A binder for this site on the DinB-like domain-containing protein from Bacillales has to cover a chemically mixed surface. The target's helices present aliphatic side chains and tryptophans, which favor burial, alongside arginines and an aspartate, which need water or polar partners.

The target's sequence: MDPVVGMLYSAVDGNYNRLKAIVADMSQEEIDYKGSKQQYNSTAQLIRHLAYVDLNWIFRLKGEPVHKLLEERYGPMLDKNNEIPMIKGVSLERILTDYDEVFNIFKSLCLQLKDNQLSKIVDYQNGATIRWGIWHIADHNRYH

The starting binder's sequence: MIDDLLPLFEKLGLLDDFNEFYEENKQDFSEEASLMKQQDFFLNFFISIFRSAVAKGDTARQKKIILDMMEFQEVFGELYPSNN

Modelled complex:
Amino acid sequence: MDPVVGMLYSAVDGNYNRLKAIVADMSQEEIDYKGSKQQYNSTAQLIRHLAYVDLNWIFRLKGEPVHKLLEERYGPMLDKNNEIPMIKGVSLERILTDYDEVFNIFKSLCLQLKDNQLSKIVDYQNGATIRWGIWHIADHNRYH
Amino acid sequence: MIDDLLPLFEKLGLLDDFNEFYEENKQDFSEEASLMKQQDFFLNFFISIFRSAVAKGDTARQKKIILDMMEFQEVFGELYPSNN
């Protein structure tokens, strides 16, 4: 892994491990909890959402559409009511195993990237660099 | 923005490094630019000092810079929340 790519990767890896540590002791009831009025997304919904957002970023950085099977497994971004898709009764182990698969795709991307590619522009807003895209993955994962 | 972040760079022990980087690169920074462009400016600072640590073979400083970058990102996000 090239040095600057490795710096950015380490931030994403560190934040991912912190996310796993934060949720590690949560019960099934806690990860499915949506608030007293069911107004909030559950922890389970948010983790799955993060995995899908990361997956979209990975393929944006690769310059490719998300592969159909991955889109079906992890998508959609929003349900028919324009809300994060509902998830309930899925074990924390299963949710984190699924996220580990997405993280391994990210790691494979970073192993192939070279430091001299980090200034390349990807199709996001008015032009994001690959380095900013990786930074943004770390920032998004930190949010929780 | 820049003035508000100087105490953070001082806390991290990076104030002199950042001031040098800013003097050489300030034409690339605008307070009127998008938050994405502003974040990219600070990311280039951390890349610059990380590359210097790599060139010197200073593994301990490389690890510190990664942790400092992560703390900067956290504090920056609290001070300047993104809609993204």

All structures and binding effects described here come from computation, and none is an experimental finding.

The binder uses its helices 3 and 4. Helix 3 runs from the target's A128, R131 and W132 to its P3 and V4, while helix 4 lies across the target's M7, A11, W135 and R142. Every mutation is in the binder, and each variant is built on and compared with the best design so far, initially the starting one.

What happens with I47→V in helix 3, E74→A in helix 4 and N84→Q at the C-terminus? The combination is predicted to weaken binding and is set aside. V47 and A74 still meet the target's V4 and R142, and Q84 rests against its H136, where N84 only grazed the surface. The binder's M70 loses the target's G14. Smaller side chains at 47 and 74 may cover their partners less well, but their effects cannot be separated.

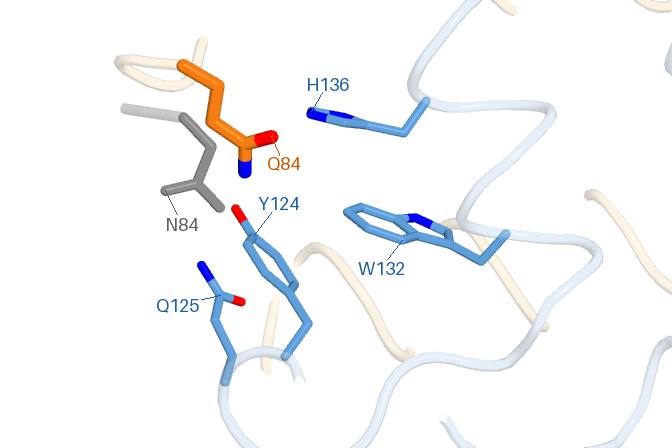
N84→Q near the target's Y124, Q125, W132 and H136, with the old side chain gray, the new one orange and target residues blue. Here and below, any dashes link polar atoms that lie close in one sampled model; the description keeps to bonds found in a majority of the models.

How does helix 4 take M69→W, Q73→R and E74→Y? Predicted binding weakens, so the starting design stays. W69 adds the target's A11 to its contacts, Y74 stays on the target's R142, and R73 trades a hydrogen bond to the backbone of the target's W135 for a salt bridge with D139. Elsewhere, the binder's N44 loses its hydrogen bond to the target's R131. The added bulk may disturb the fit more than the new contacts repay.

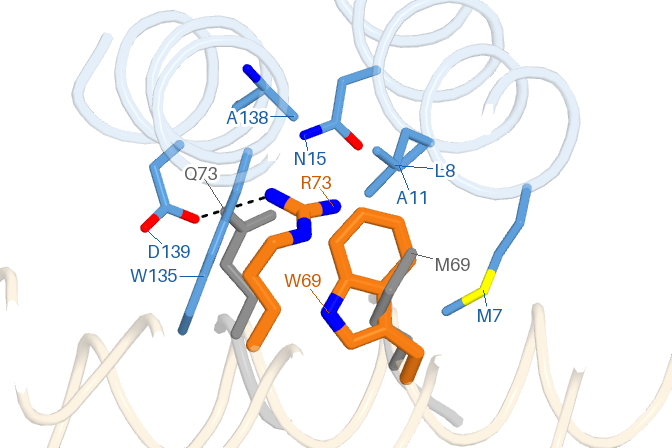
Q73→R and M69→W with the target's M7, L8, A11, N15, W135, A138 and D139.

Does the isomer swap I66→L in helix 4 matter? It is predicted to leave binding about the same and is not kept. Leucine holds on to the target's M7 and S10 and also reaches A11, while the binder's M70 slips off the target's G14. Either hydrophobic shape seems to serve.

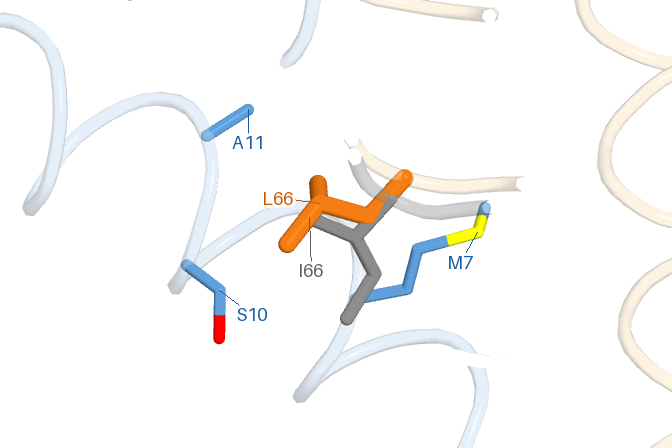
I66→L beside the target's M7, S10 and A11.

What does Q73→M do in helix 4? This mutation is predicted to strengthen binding, and the variant becomes the best design so far. Methionine gives up glutamine's hydrogen bond to the backbone of the target's W135 but still lies against W135, A138 and D139. A polar amide is costly to strip of water, so a flexible, nonpolar chain of similar length probably suits this spot better.

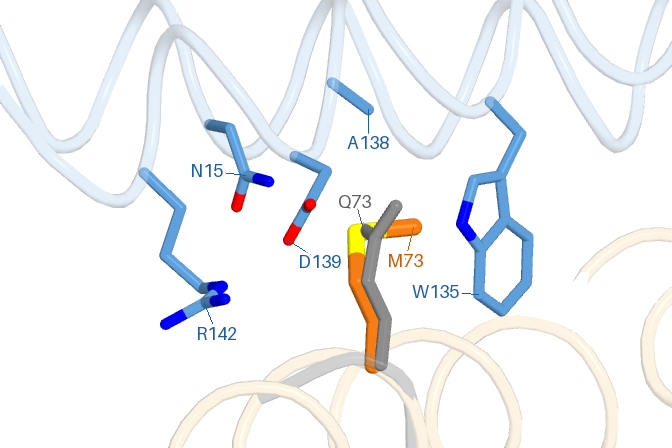
Q73→M among the target's N15, W135, A138, D139 and R142.

What comes of adding D40→E and L43→M in helix 3 and G77→S in helix 4? Together they are predicted to strengthen binding, and all three are carried forward. E40 keeps the hydrogen bond to the target's T129 and the salt bridge with R131, and its longer chain also presses against T129 and W132. M43 exchanges the target's L8 for W132 while staying on R131 and W135. S77 hydrogen-bonds to the target's R142, which glycine hardly reached. Any of these could contribute.

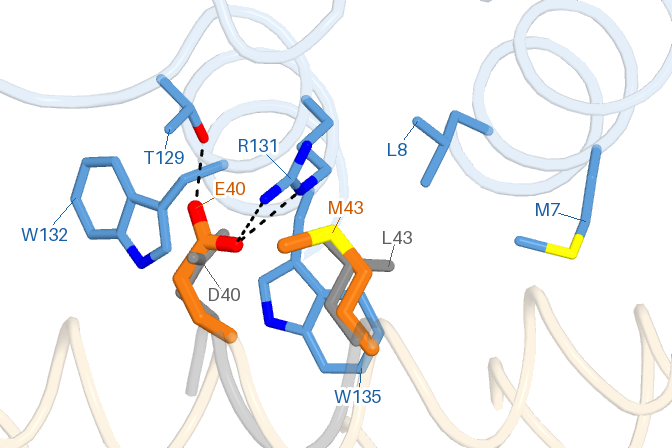
L43→M and D40→E with the target's M7, L8, T129, R131, W132 and W135.

How do E40→F, N44→S and F50→L, all in helix 3, fare? They are predicted to weaken binding greatly and are dropped. No reliable bound arrangement emerges, so the new contacts are unknown. Phenylalanine cannot reproduce E40's polar bonds to the target's T129 and R131, and leucine offers the target's P3 and M7 less surface than F50 does. Both are plausible causes.

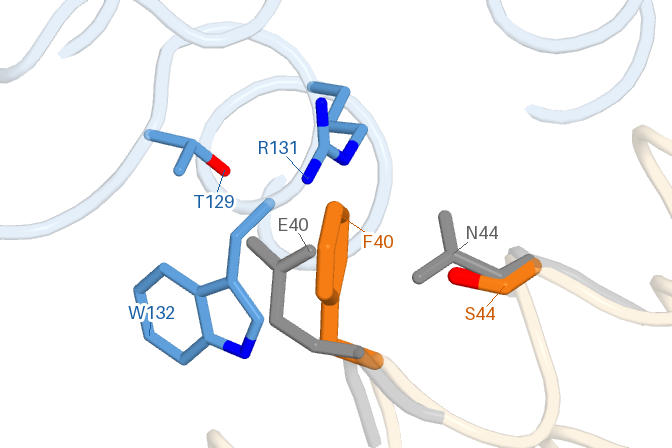
E40→F and N44→S, overlaid on the earlier design's pose, near the target's T129, R131 and W132.

What about E23→R in helix 2 with A60→E and E74→D in helix 4? Predicted binding hardly moves, and the best design so far is unchanged. Binder positions 23 and 60 have no lasting contact with the target before or after. D74 stays on the target's R142 and gains a salt bridge with R18, perhaps too exposed to water to be worth much.

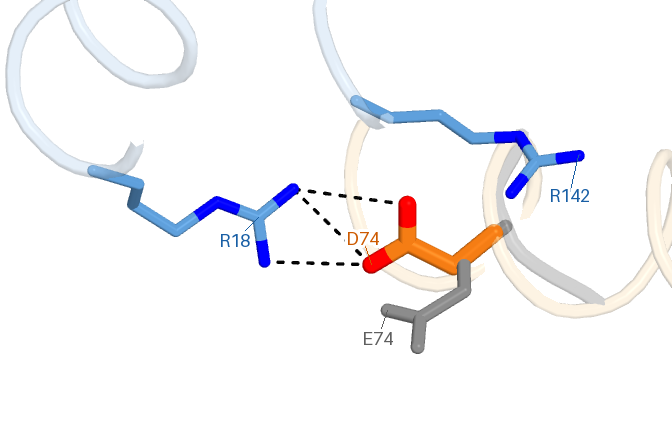
E74→D with the target's R18 and R142.

Does N44→T in helix 3 make a difference? No real change in binding is predicted, and N44 stays. Although it hydrogen-bonds to the target's R131 in the starting design, it only brushes that residue in the best design so far, and threonine does likewise.

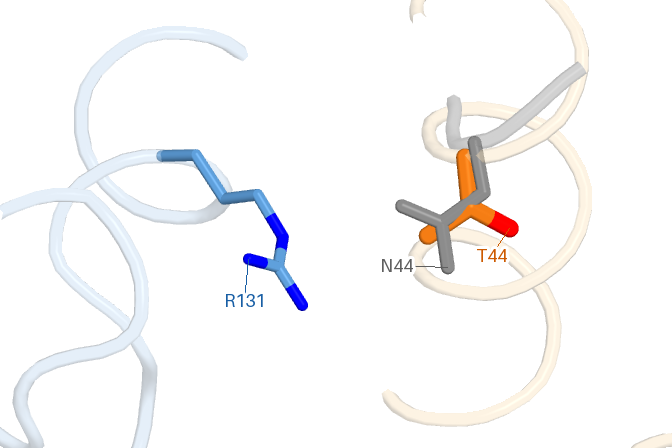
N44→T next to the target's R131.

What follows from M73→F in helix 4? This single mutation is predicted to weaken binding sharply, so methionine remains. F73 touches the target's W135 but loses A138. The binder's F72 also comes off the target's W135, and its M43 off R131. The rigid ring apparently cannot settle where methionine does and unsettles other contacts, so hydrophobicity alone is not enough here.

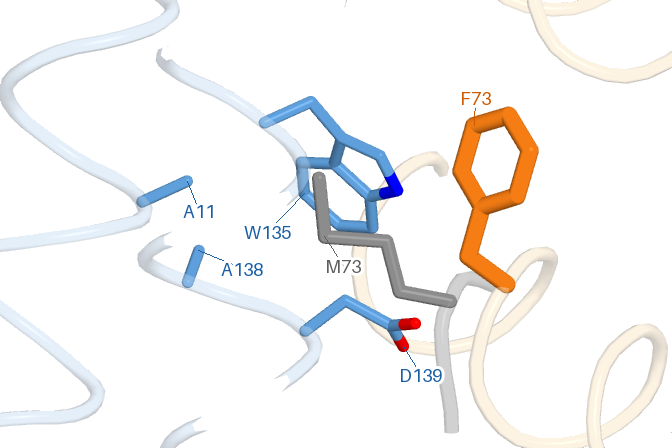
M73→F with the target's A11, W135, A138 and D139.

How does helix 3 respond to Q39→R, F50→N and R51→Q? Binding is predicted to weaken greatly, and none is retained. R39 forms a salt bridge with the target's D139 in place of a hydrogen bond to W132, and the binder's E40 loses its hydrogen bond to the target's T129. N50 keeps the target's M7 but lets go of P3, while Q51 stays on V4. Broken hydrogen bonds and poorer cover for a nonpolar patch may both be responsible.

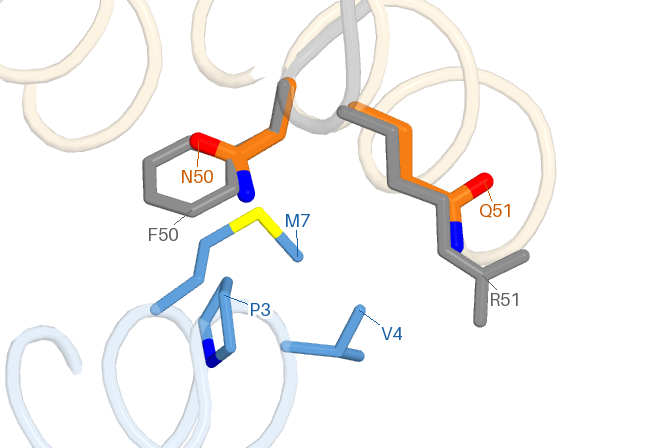
F50→N and R51→Q by the target's P3, V4 and M7.

What is the effect of K11→S and L12→M in helix 1 with M43→A in helix 3? Binding is predicted to stay much as it is, and the variant is not adopted. Neither helix 1 position engages the target steadily. A43 loses the target's W132 but keeps R131 and W135, while the binder's Q39 and F46 now lean on the target's W135. These neighbors may compensate for the smaller side chain.

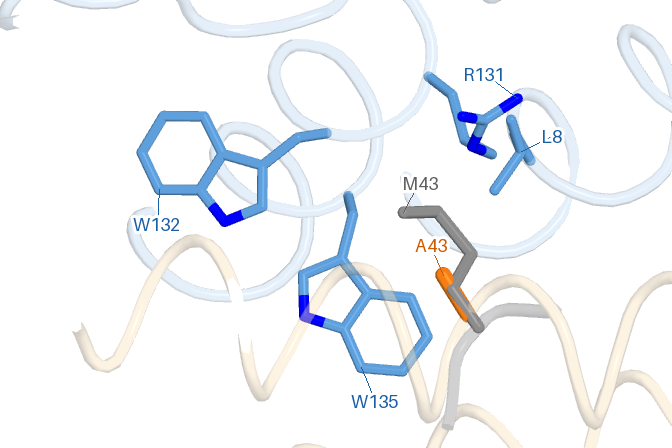
M43→A with the target's L8, R131, W132 and W135.

Where do R51→V in helix 3 and I66→N and E74→K in helix 4 lead? The set is predicted to weaken binding severely and is discarded. V51 scarcely reaches the target's V4, and N66 all but loses its M7 and S10. K74 still touches the target's R142, now pairing like charges. Lost packing and repulsion are both reasonable explanations.

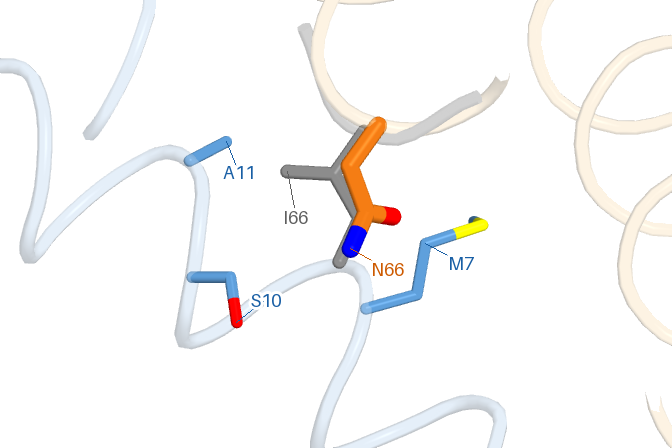
I66→N near the target's M7, S10 and A11.

What if M36→F and F46→K in helix 3 accompany M73→D in helix 4? A large loss of binding is predicted, and the best design so far stands. The complex cannot be modelled with confidence, so any reason is conjecture. Aspartate would put a charge where M73 meets the target's W135 and A138, close to the negative D139. F36 might also fit poorly where methionine lies on the target's Y124, A128 and W132.

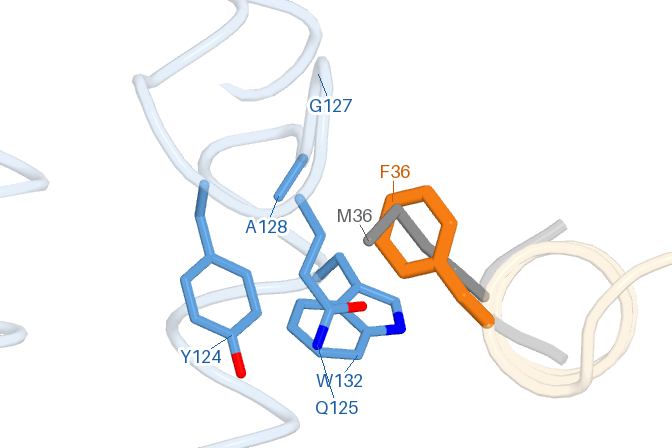
M36→F with the target's Y124, Q125, G127, A128 and W132.

How do M43→F and R51→M in helix 3 combine with the terminal N84→Y? They are predicted to weaken binding markedly and are left behind. F43 gains the target's M7 and L8 but loses W132, and M51 adds the target's P3. Y84 swaps a hydrogen bond to the target's Y124 for contact with H136 and H140. The broader contacts do not explain the outcome, though the ring at 43 may crowd the interface.

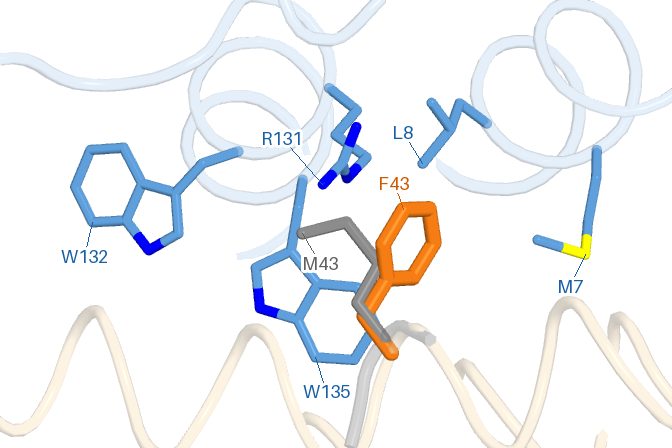
M43→F among the target's M7, L8, R131, W132 and W135.

What happens when N84→Y comes with E40→M in helix 3 and M69→F in helix 4? Predicted binding is far weaker, and the variant goes no further. M40 keeps the target's W132 but forfeits the hydrogen bond to T129 and the salt bridge with R131. F69 spreads onto the target's L8 and A11, and Y84 moves from the target's Y124 to H136. Losing the acid at 40 is a likely cost, though neither ring can be cleared of blame.

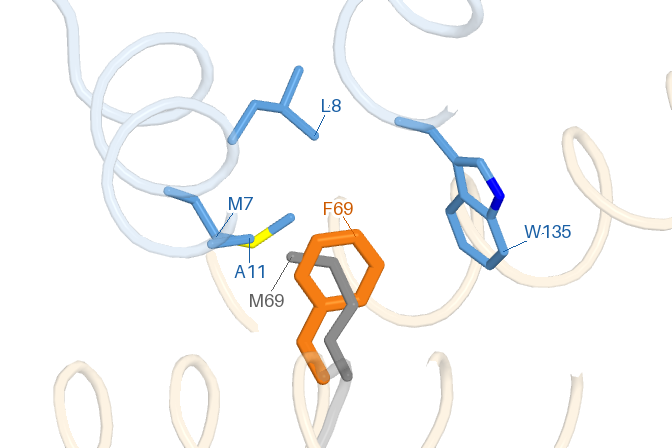
M69→F with the target's M7, L8, A11 and W135.

Does S34→T, in a binder loop, change anything? The prediction is for essentially unchanged binding, so serine stays. Neither residue has a persistent contact with the target, and a new touch between the binder's M36 and the target's Q125 brings no evident benefit.

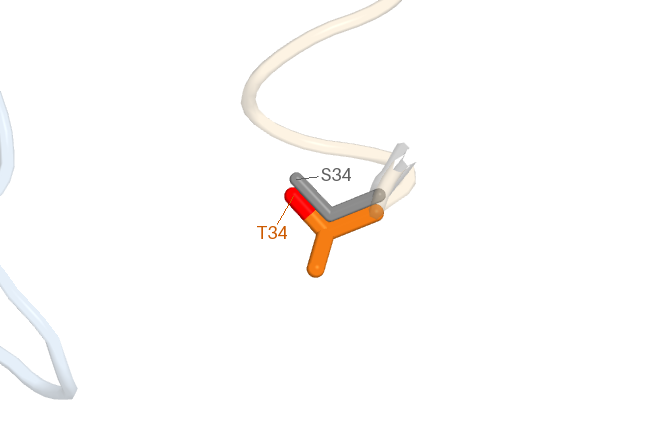
S34→T, with no target residue close enough to be drawn.

What does N84→D do at the C-terminus? Binding is predicted to be about the same, and the mutation is not taken up. Aspartate loses the hydrogen bond to the target's Y124 and finds no stable replacement, which suggests that this bond contributes little.

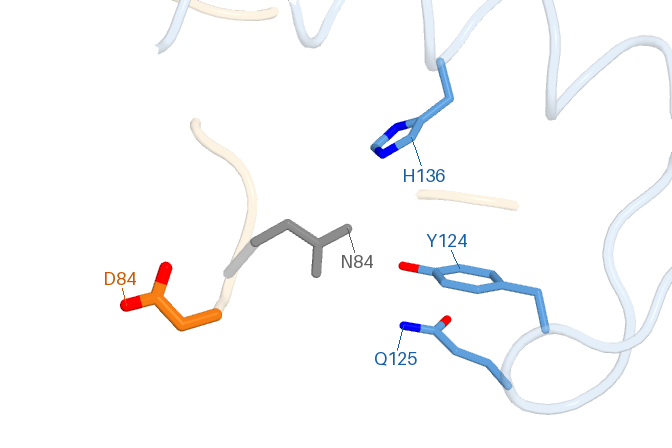
N84→D near the target's Y124, Q125 and H136.

How does E74→Q in helix 4 fare? It leaves predicted binding roughly level, and E74 is retained. Glutamine lies against the target's R142 as glutamate does, so the negative charge appears dispensable.

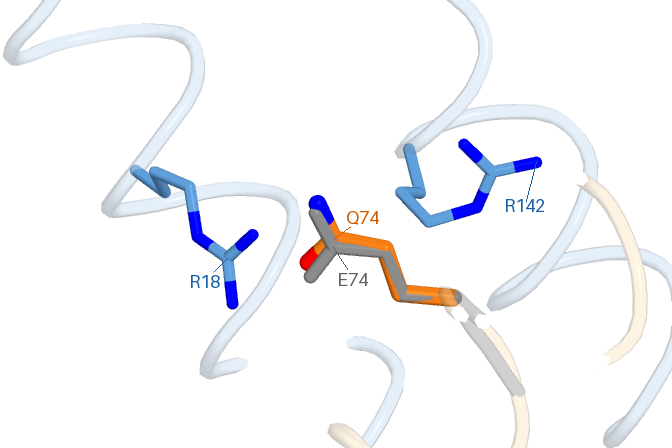
E74→Q with the target's R18 and R142.

The best design overall carries D40→E, L43→M, Q73→M and G77→S. It is predicted to bind more strongly than the starting design, with a confidently modelled interface.

Its sequence: MIDDLLPLFEKLGLLDDFNEFYEENKQDFSEEASLMKQQEFFMNFFISIFRSAVAKGDTARQKKIILDMMEFMEVFSELYPSNN

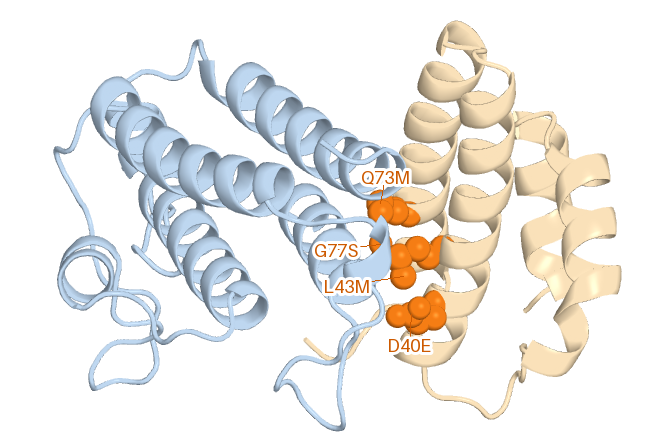
The final complex, with the target pale blue, the binder pale orange and the side chains that differ from the start as orange spheres.

For this target, the predictions favor well-fitted nonpolar packing supported by polar bonds. The clearest preference is at binder position 73, where flexible methionine against the target's W135 and A138 outperforms glutamine and, by a wide margin, phenylalanine. Evidence from combined mutations favors an acid at binder position 40, facing the target's T129 and R131, and hydrophobic side chains at 50 and 66, over the target's P3, M7 and S10. The binder's M36 and Q39 on the target's W132, I47 and R51 on V4, M69 and F72 on W135, and S77 on R142 also belong to the favored interface, though none is tested alone.

Binder position 43 accepts leucine, methionine or alanine, and 74 accepts an acid or glutamine. Conservative changes at 34, 44 and 84 have little predicted effect. The predictions argue against a ring at 73 and, less directly, against rings at 40, 43 and 69, charges at 73 and small polar residues at 50 and 66. An extra contact or salt bridge is not in itself a sign of stronger predicted binding.